# Mutating a nanobody against a Burkholderiales ATPase

The target is an ATPase with chaperone activity from Burkholderiales, possibly just one domain of it.

Target sequence: MTSEFQIDIPASFMALYVPPGKIKPTLGQRELAARYELCEDLANLLTEKAANMQFTLGITEELVLAQCEAGLLAEPAVVTPDEARWVVCRLAELLQWPMYQLLQSPAAHTAR

Starting nanobody, numbered sequentially along the chain: QVQLQESGGGLVQAGGSLRLSCTTSGFTSSIFALSWFRQAPGEEREFVGAILLEGGRTYYADSVKGRFTISRDNAKNTFYLQMNSLKTEDTAVYYCAAKAFSSTPKPLVSYWGQGTQVTVSS

This is the structural model for those sequences.
């Protein structure tokens, strides 16, 4: 079996590790896959808590996502800032929250 | 509110094995992720690996994958880092750290242990 253990890594995640003007990620394939799996699992893990926070605290979806991002970035951070933003965007997708208006990421749709 | 204590560090010969423990106490039911970091003198702290408590999936830095294994004892609040095939470059202070859910408006909080020294001699 050749290459059958590869993980399909979303383009949005790959882009975190491809510098501007380059096509090759700054990480090897194995490490890149491990970073993606961690970030995807964190997003899935947070879905129940994020929904419960919105329900129990009565705060907006945007505020829930911002607080999750801040918590992911607090030391010790196991993810980079770009990864933390990716995680909360993915979290919003999983919760079916309207996400492009709720997240004003510097890495997102702005001035490319 | 959560306390972490590492143990099991020491001096070991290259090629040898060592098992570190991270004992958790306090309000530990809120912990959802435990991670190990290491720091050699004069270097930045380096991610070693993590375990998500739900599902038990583990993640490792490429430099330790296949040599190090994270596990937990569900009957006790103890997590382990099994380090095999140790190399001199594994010499560092090893820390465990936890991410936990919070009942405050801050959804996540973090806790650190105090560290345990691992020295791998050639």
């Amino acid at each position: 079996m050749t290459s059958e253990f590869q993980i399909d890594i979303p383009a949005s995640f790959m882009a975190l590790y491809v510098p501007p003007g380059k096509i090759k990620p700054t990480l090897g394939q194995r490490e890149l896959a491990a970073r993606y799996e961690l970030c995807e699992d964190l997003a899935n893990l947070l879905t129940e808590k994020a929904a419960n926070m919105q329900f129990t605290l009565g705060i907006t979806e945007e505020l829930v996502l911002a607080q999750c991002e801040a918590g992911l970035l607090a030391e010790p951070a196991v993810v980079t800032p770009d990864e933390a933003r990716w995680v909360v965007c993915r979290l919003a997708e999983l919760l079916q929250w309207p996400m492009y208006q709720l997240l004003q990421s510097p890495a997102a749709h702005t001035a490319r | 509110q959560v306390q972490l204590q590492e143990s099991g560090g020491g001096l070991v010969q290259a090629g040898g094995s060592l098992r570190l423990s991270c004992t958790t106490s306090g309000f530990t039911s809120s912990i959802f992720a435990l991670s190990w970091f290491r720091q050699a003198p004069g270097e930045e702290r380096e991610f070693v690996g993590a375990i998500l408590l739900e599902g038990g999936r583990t993640y490792y830095a490429d430099s330790v994958k296949g040599r190090f294994t994270i596990s937990r004892d569900n009957a006790k609040n103890t997590f382990y880092l099994q380090m095999n095939s140790l190399k001199t470059e594994d010499t560092a202070v090893y820390y465990c750290a936890a991410k936990a859910f919070s009942s405050t408006p801050k959804p996540l909080v973090s806790y650190w242990g105090q560290g345990t020294q691992v020295t791998v001699s050639s």

All structures and binding outcomes here come from computational prediction, and none has been measured.

## Round 1: Positions 55, 101 and 106

Gly55Asn, Phe101Tyr and Lys106Glu together are predicted to strengthen binding, and this variant becomes the parent sequence. Asn55 hydrogen-bonds to target Asp41, where glycine had no stable contact. Tyr101 lies against target Lys49 as phenylalanine did, and residue 106 still only grazes target Gln67. The new hydrogen bond is a plausible contributor, though its effect is not isolated.

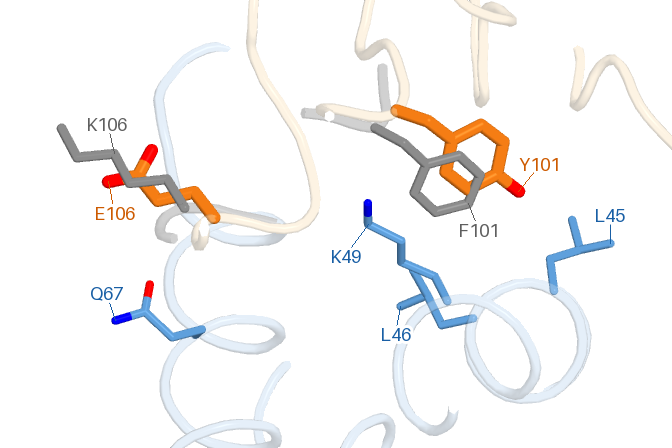
Phe101Tyr and Lys106Glu near target Lys49 and Gln67, with old side chains gray, new ones orange and target residues blue. Only one of the repeated predictions is pictured each time, with dashes for its possible hydrogen bonds; the text goes by what most predictions agree on, which may be fewer bonds.

## Round 2: Positions 32, 52 and 59

Phe32His, Leu52Lys and Tyr59Phe are expected to reduce affinity sharply, with no reliable binding mode. In the parent sequence, Phe32 and Leu52 between them cover target Leu42, Leu45 and Leu46, while Tyr59 hydrogen-bonds to target Asp41 and the Glu37 backbone. Polar replacements probably suit the leucine patch badly, and phenylalanine lacks tyrosine's hydrogen-bonding hydroxyl.

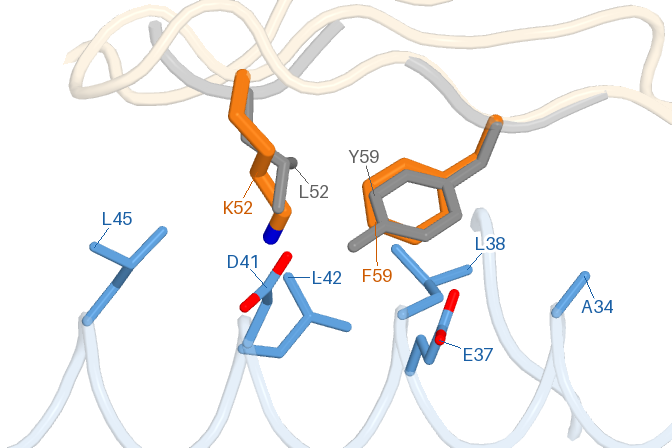
Leu52Lys and Tyr59Phe, overlaid on the parent pose, with target Glu37, Asp41, Leu42 and Leu45.

## Round 3: Positions 107 and 110

Pro107Leu with Ser110Arg gives a far poorer predicted binder that cannot be placed with confidence. Binder Pro107 had rested against target Lys49, Met53, Gln67 and Cys68, and Ser110 had hydrogen-bonded to the backbone of target Glu75. A long arginine may crowd that target loop, but either mutation could be responsible.

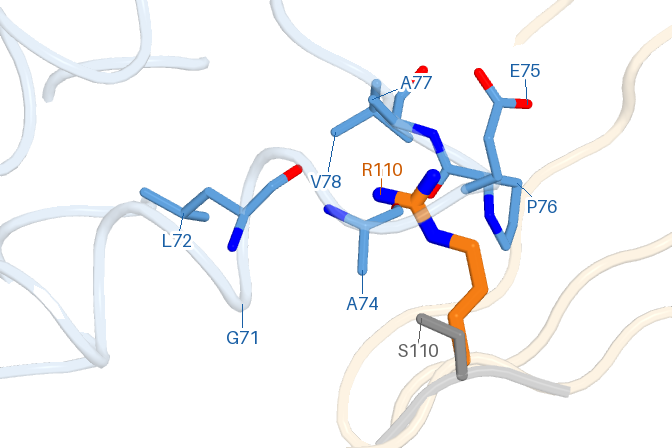
Ser110Arg, overlaid on the parent pose, beside target Ala74, Glu75 and Pro76.

## Round 4: Positions 57 and 111

Arg57Lys and Tyr111His are predicted to weaken binding. Lys57 keeps arginine's salt bridge to target Asp41 and adds one to Glu37. Meanwhile, His111 gives up a faint touch on target Pro76, and binder Tyr59 loses its hydrogen bond to the Glu37 backbone. An extra salt bridge apparently does not guarantee a net gain.

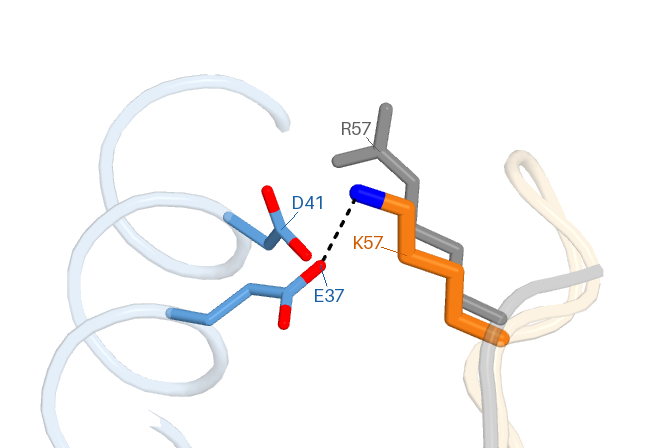
Arg57Lys with target Glu37 and Asp41.

## Round 5: Positions 102, 105 and 106

Combining Ser102Gln, Pro105Ile and Glu106His is expected to reduce affinity. The backbone hydrogen bond from binder residue 102 to target Lys49 disappears, and Ile105, like proline, only skims the surface around target Met53. His106 gains a hydrogen bond to target Gln67, so the loss at 102 may outweigh that addition.

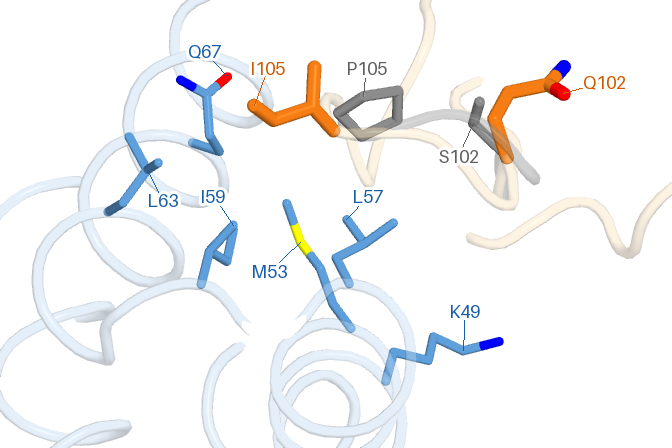
Pro105Ile and Ser102Gln near target Lys49, Met53, Leu57 and Gln67.

## Round 6: Positions 53 and 107

Leu53Pro and Pro107Phe are predicted to improve binding, and both join the parent sequence. Phe107 keeps proline's contacts with target Lys49, Met53, Gln67 and Cys68 and also reaches Leu46, Ala50 and Val64. The ring seems to fill a largely hydrophobic pocket between helices, offsetting hydrogen bonds lost by binder Asn55 and Tyr59. Binder residue 53 has no stable contact before or after, though proline could influence the loop's shape.

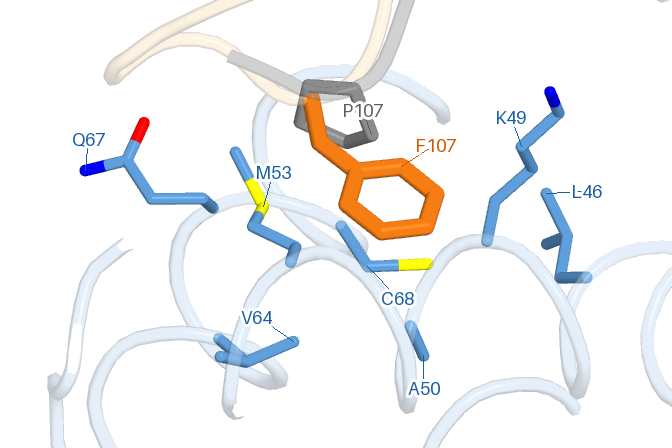
Pro107Phe among target Leu46, Ala50, Met53, Val64 and Cys68.

## Round 7: Positions 105 and 108

Pro105Met plus Leu108Glu is predicted to impair binding severely, and no dependable complex emerges. Binder Pro105 had only brushed the target, whereas Leu108 sat against target Gly71 and Leu72. Placing a carboxylate on that uncharged surface is the likelier problem, since it would shed water without gaining a countercharge.

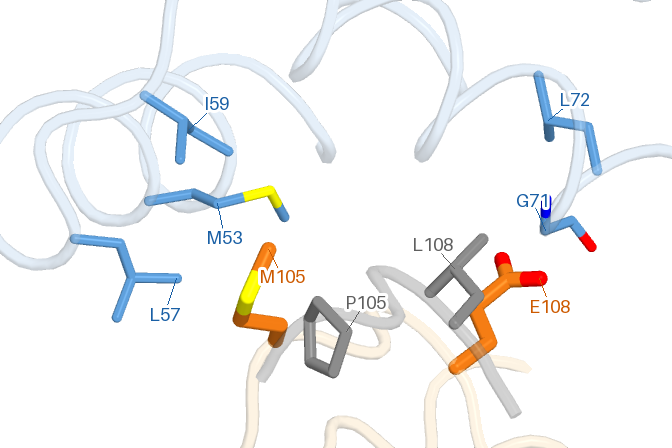
Pro105Met and Leu108Glu with target Met53, Leu57, Gly71 and Leu72.

## Round 8: Positions 57, 59 and 108

With Arg57His, Tyr59Lys and Leu108Thr, the nanobody is a much poorer predicted binder, and its placement is uncertain. The mutations remove the arginine that paired with target Glu37 and Asp41, the ring lying over target Leu38, and the leucine touching target Gly71 and Leu72. Any of these losses could matter.

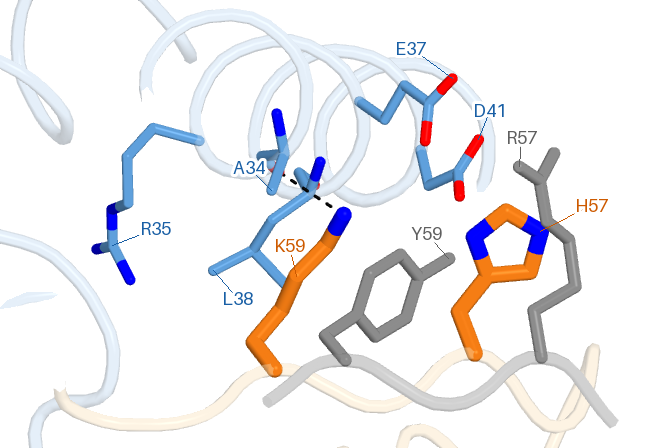
Tyr59Lys and Arg57His near target Arg35, Glu37, Leu38 and Asp41.

## Round 9: Positions 32, 59 and 105

Phe32Val, Tyr59Met and Pro105Ser are expected to reduce affinity greatly. Val32 hardly reaches target Leu42, where phenylalanine covered three leucines. Met59 retains contact with target Leu38 but loses Glu37 and Asp41, including the hydrogen bond, while Ser105 stays peripheral. Binder Asp62 also loses its salt bridge to target Arg30. Removing two aromatic rings probably leaves this helix poorly covered.

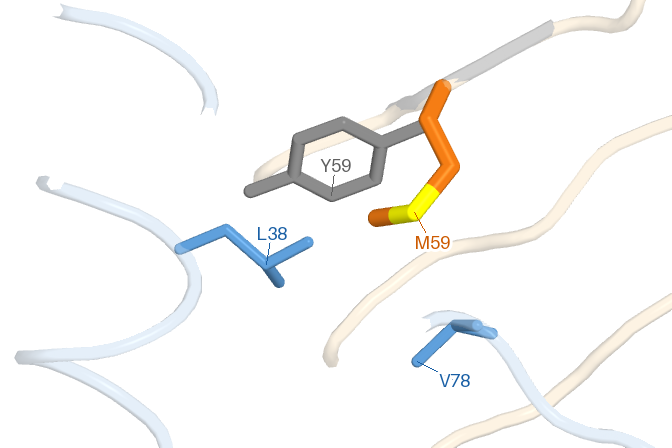
Tyr59Met with target Leu38 and Val78, the parent binder overlaid on the new pose.

## Round 10: Positions 32 and 99

Phe32Met and Lys99Tyr are predicted to weaken binding substantially. Met32 touches the same three target leucines as phenylalanine. Lys99 had hydrogen-bonded to the target backbone at Gly71, Ala74 and Pro76, whereas Tyr99 bonds at Leu72 and Val78. Lysine's ammonium group can engage several carbonyls at once and probably fits this loop better, although methionine may carry its own cost.

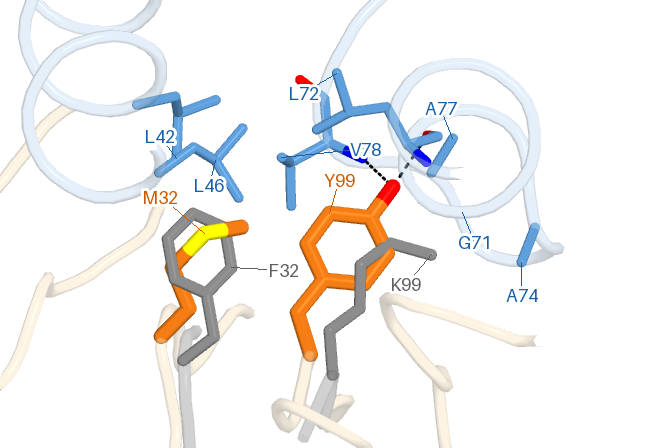
Lys99Tyr and Phe32Met with target Leu42, Leu46, Gly71, Leu72 and Val78.

## Round 11: Positions 108 and 110

Leu108Lys with Ser110Asp makes a far poorer predicted binder, without a trustworthy pose. Lysine brings charge to the spot where leucine met target Gly71 and Leu72. Aspartate replaces a serine that lightly touched target Glu75 and its neighbors, and might be repelled. Both charges at binder position 108 have now accompanied large losses, suggesting a nonpolar preference.

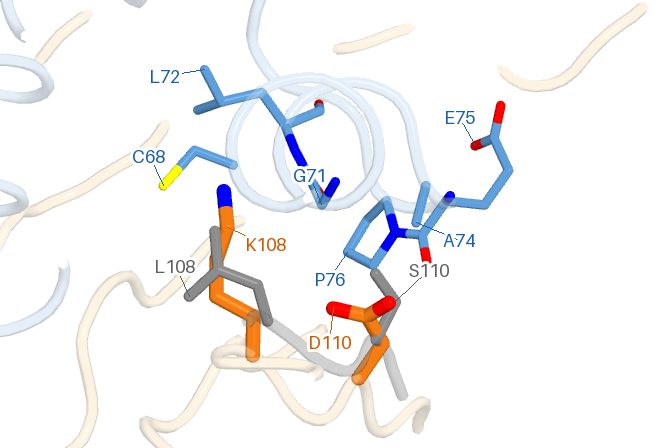
Ser110Asp and Leu108Lys beside target Gly71, Leu72 and Glu75.

## Round 12: Positions 54 and 106

Glu54Tyr and Glu106Asp are predicted to impair binding markedly. Tyr54 keeps the contact with target Leu45 and removes a negative charge near target Glu48, while Asp106 grazes target Gln67 as before. Binder Tyr59 and Lys99 lose packing against target Asp41 and Leu72, respectively, but the contacts do not explain so large a drop.

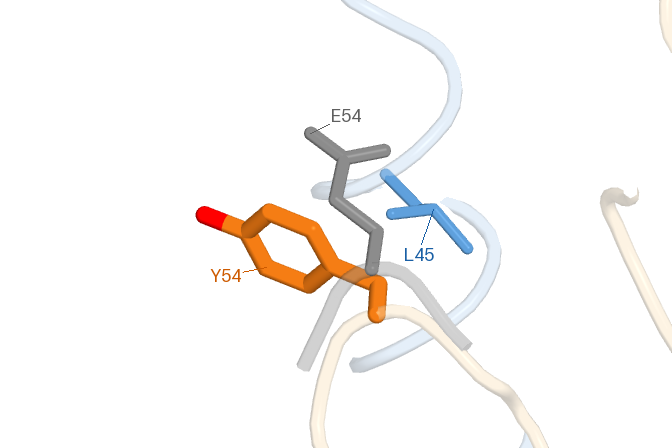
Glu54Tyr next to target Leu45.

## Round 13: Positions 52 and 59

Leu52His and Tyr59Lys are expected to reduce affinity steeply. His52 still meets target Leu45 but loses Leu42. Lys59 keeps packing only against target Leu38, forfeits the Asp41 hydrogen bond and comes close to positively charged target Arg35. The salt bridge from binder Asp62 to target Arg30 goes too. Despite this helix's acidic residues, lysine appears a poor substitute for tyrosine.

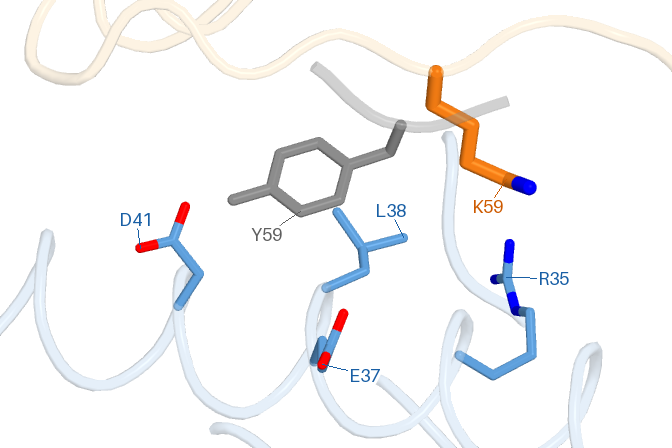
Tyr59Lys with target Arg35, Glu37, Leu38 and Asp41.

## Round 14: Positions 105 and 107

Pro105Thr and Phe107Gln yield a poorer predicted binder. Gln107 only brushes target Met53, abandoning the pocket that phenylalanine occupied, and Thr105 remains marginal near target Leu57. This supports the inference that the pocket favors a large nonpolar ring over a flexible amide.

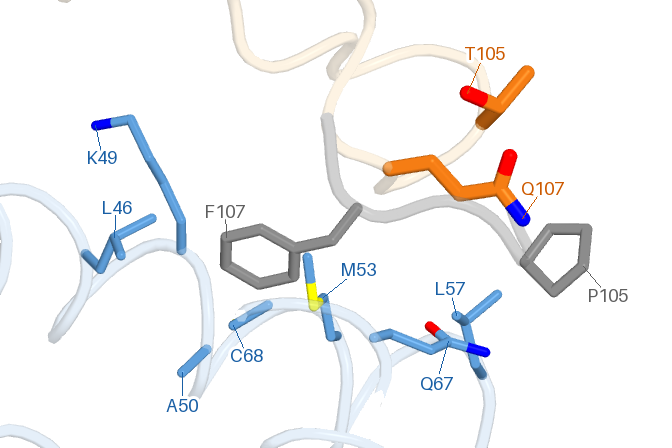
Phe107Gln and Pro105Thr near target Leu46, Ala50, Met53 and Leu57.

## Round 15: Positions 59 and 101

Tyr59Phe and Tyr101Arg are predicted to weaken binding drastically, leaving no convincing bound arrangement. Phe59 lacks the hydroxyl for bonding to target Asp41, and Arg101 would put a positive charge where a ring lay against target Lys49. Either change could account for the result.

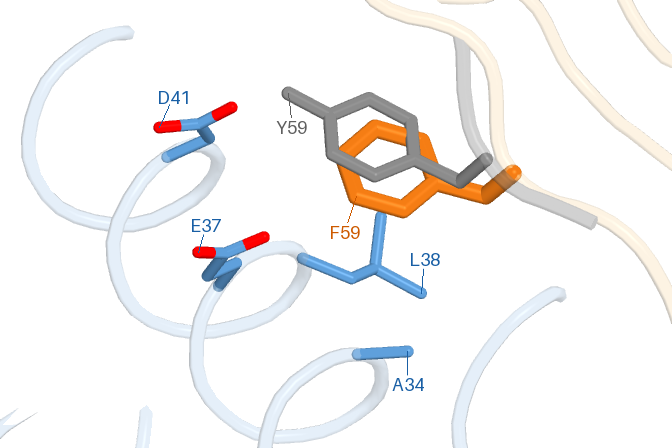
Tyr59Phe with target Ala34, Glu37, Leu38 and Asp41.

## Round 16: Positions 57 and 105

Arg57Asn and Pro105Ile are expected to enhance affinity, and both enter the parent sequence. Asn57 trades salt bridges with target Glu37 and Asp41 for a hydrogen bond to Asp41, and binder Asn55 regains its own bond to that residue. Ile105 now settles against target Met53 and Gln67, which proline only skimmed. The same isoleucine made looser contact in round 5, so its value may depend on neighbors such as binder Phe107.

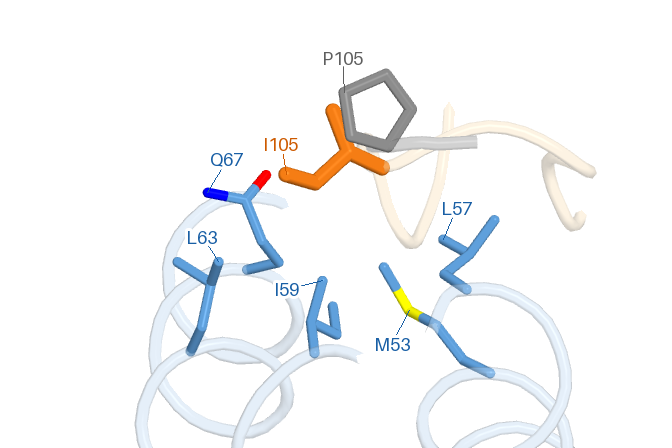
Pro105Ile among target Met53, Leu57, Ile59, Leu63 and Gln67.

## Round 17: Positions 101 and 102

Tyr101Arg with Ser102Ile is predicted to impair binding heavily, so the parent sequence stands. Arg101 scarcely touches target Lys49, possibly because like charges repel, and Ile102 loses the backbone hydrogen bond to that lysine. A new salt bridge between binder Glu54 and target Lys49 does not appear to compensate.

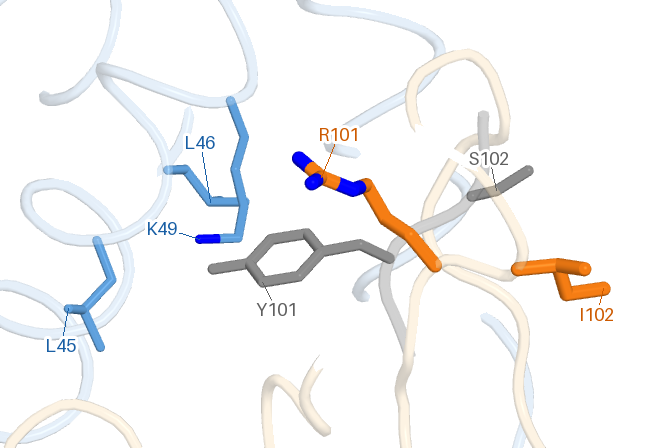
Tyr101Arg and Ser102Ile with target Leu45, Leu46 and Lys49.

## What this target wants from a binder

The best design comes from round 16 and carries Leu53Pro, Gly55Asn, Arg57Asn, Phe101Tyr, Pro105Ile, Lys106Glu and Pro107Phe. It is a far better predicted binder than the starting nanobody, with a confidently modeled interface.

Final sequence: QVQLQESGGGLVQAGGSLRLSCTTSGFTSSIFALSWFRQAPGEEREFVGAILPENGNTYYADSVKGRFTISRDNAKNTFYLQMNSLKTEDTAVYYCAAKAYSSTIEFLVSYWGQGTQVTVSS

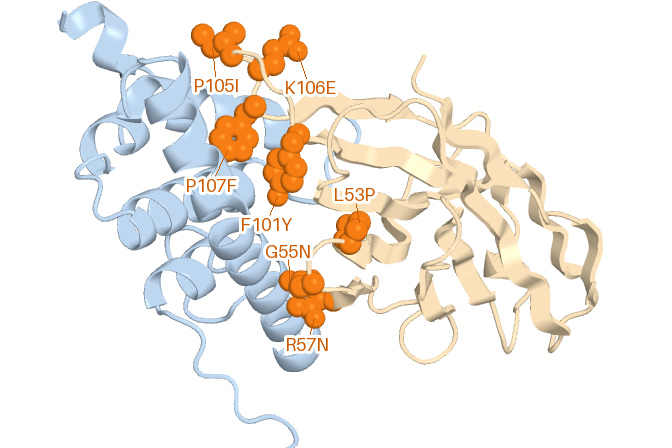
The final complex, with the target pale blue, the binder pale orange and side chains that differ from the start as orange spheres.

Every round combines mutations, so preferences at single positions are inferences. The predictions favor hydrophobic coverage of the target's helices: binder Phe107 in the pocket around target Ala50 and Val64, binder Ile105 against target Met53, and binder Phe32 and Leu52 over the leucine patch. Binder Leu108 is best left nonpolar, and framework residues Phe37, Phe47 and Trp112 cover the target loop around Pro76 and Val78.

They also favor well-placed hydrogen bonds. Binder Asn55, Asn57 and Tyr59 converge on target Asp41, and binder Lys99 engages the target backbone at Gly71, Ala74 and Pro76. Target Lys49 is met by an aromatic ring at binder position 101 and the backbone of Ser102.

The predictions argue against replacing binder Tyr59, Lys99 or Ser102, shrinking Phe32, introducing polar side chains at 32, 52, 107 or 108, and adding charge at 101 or 110.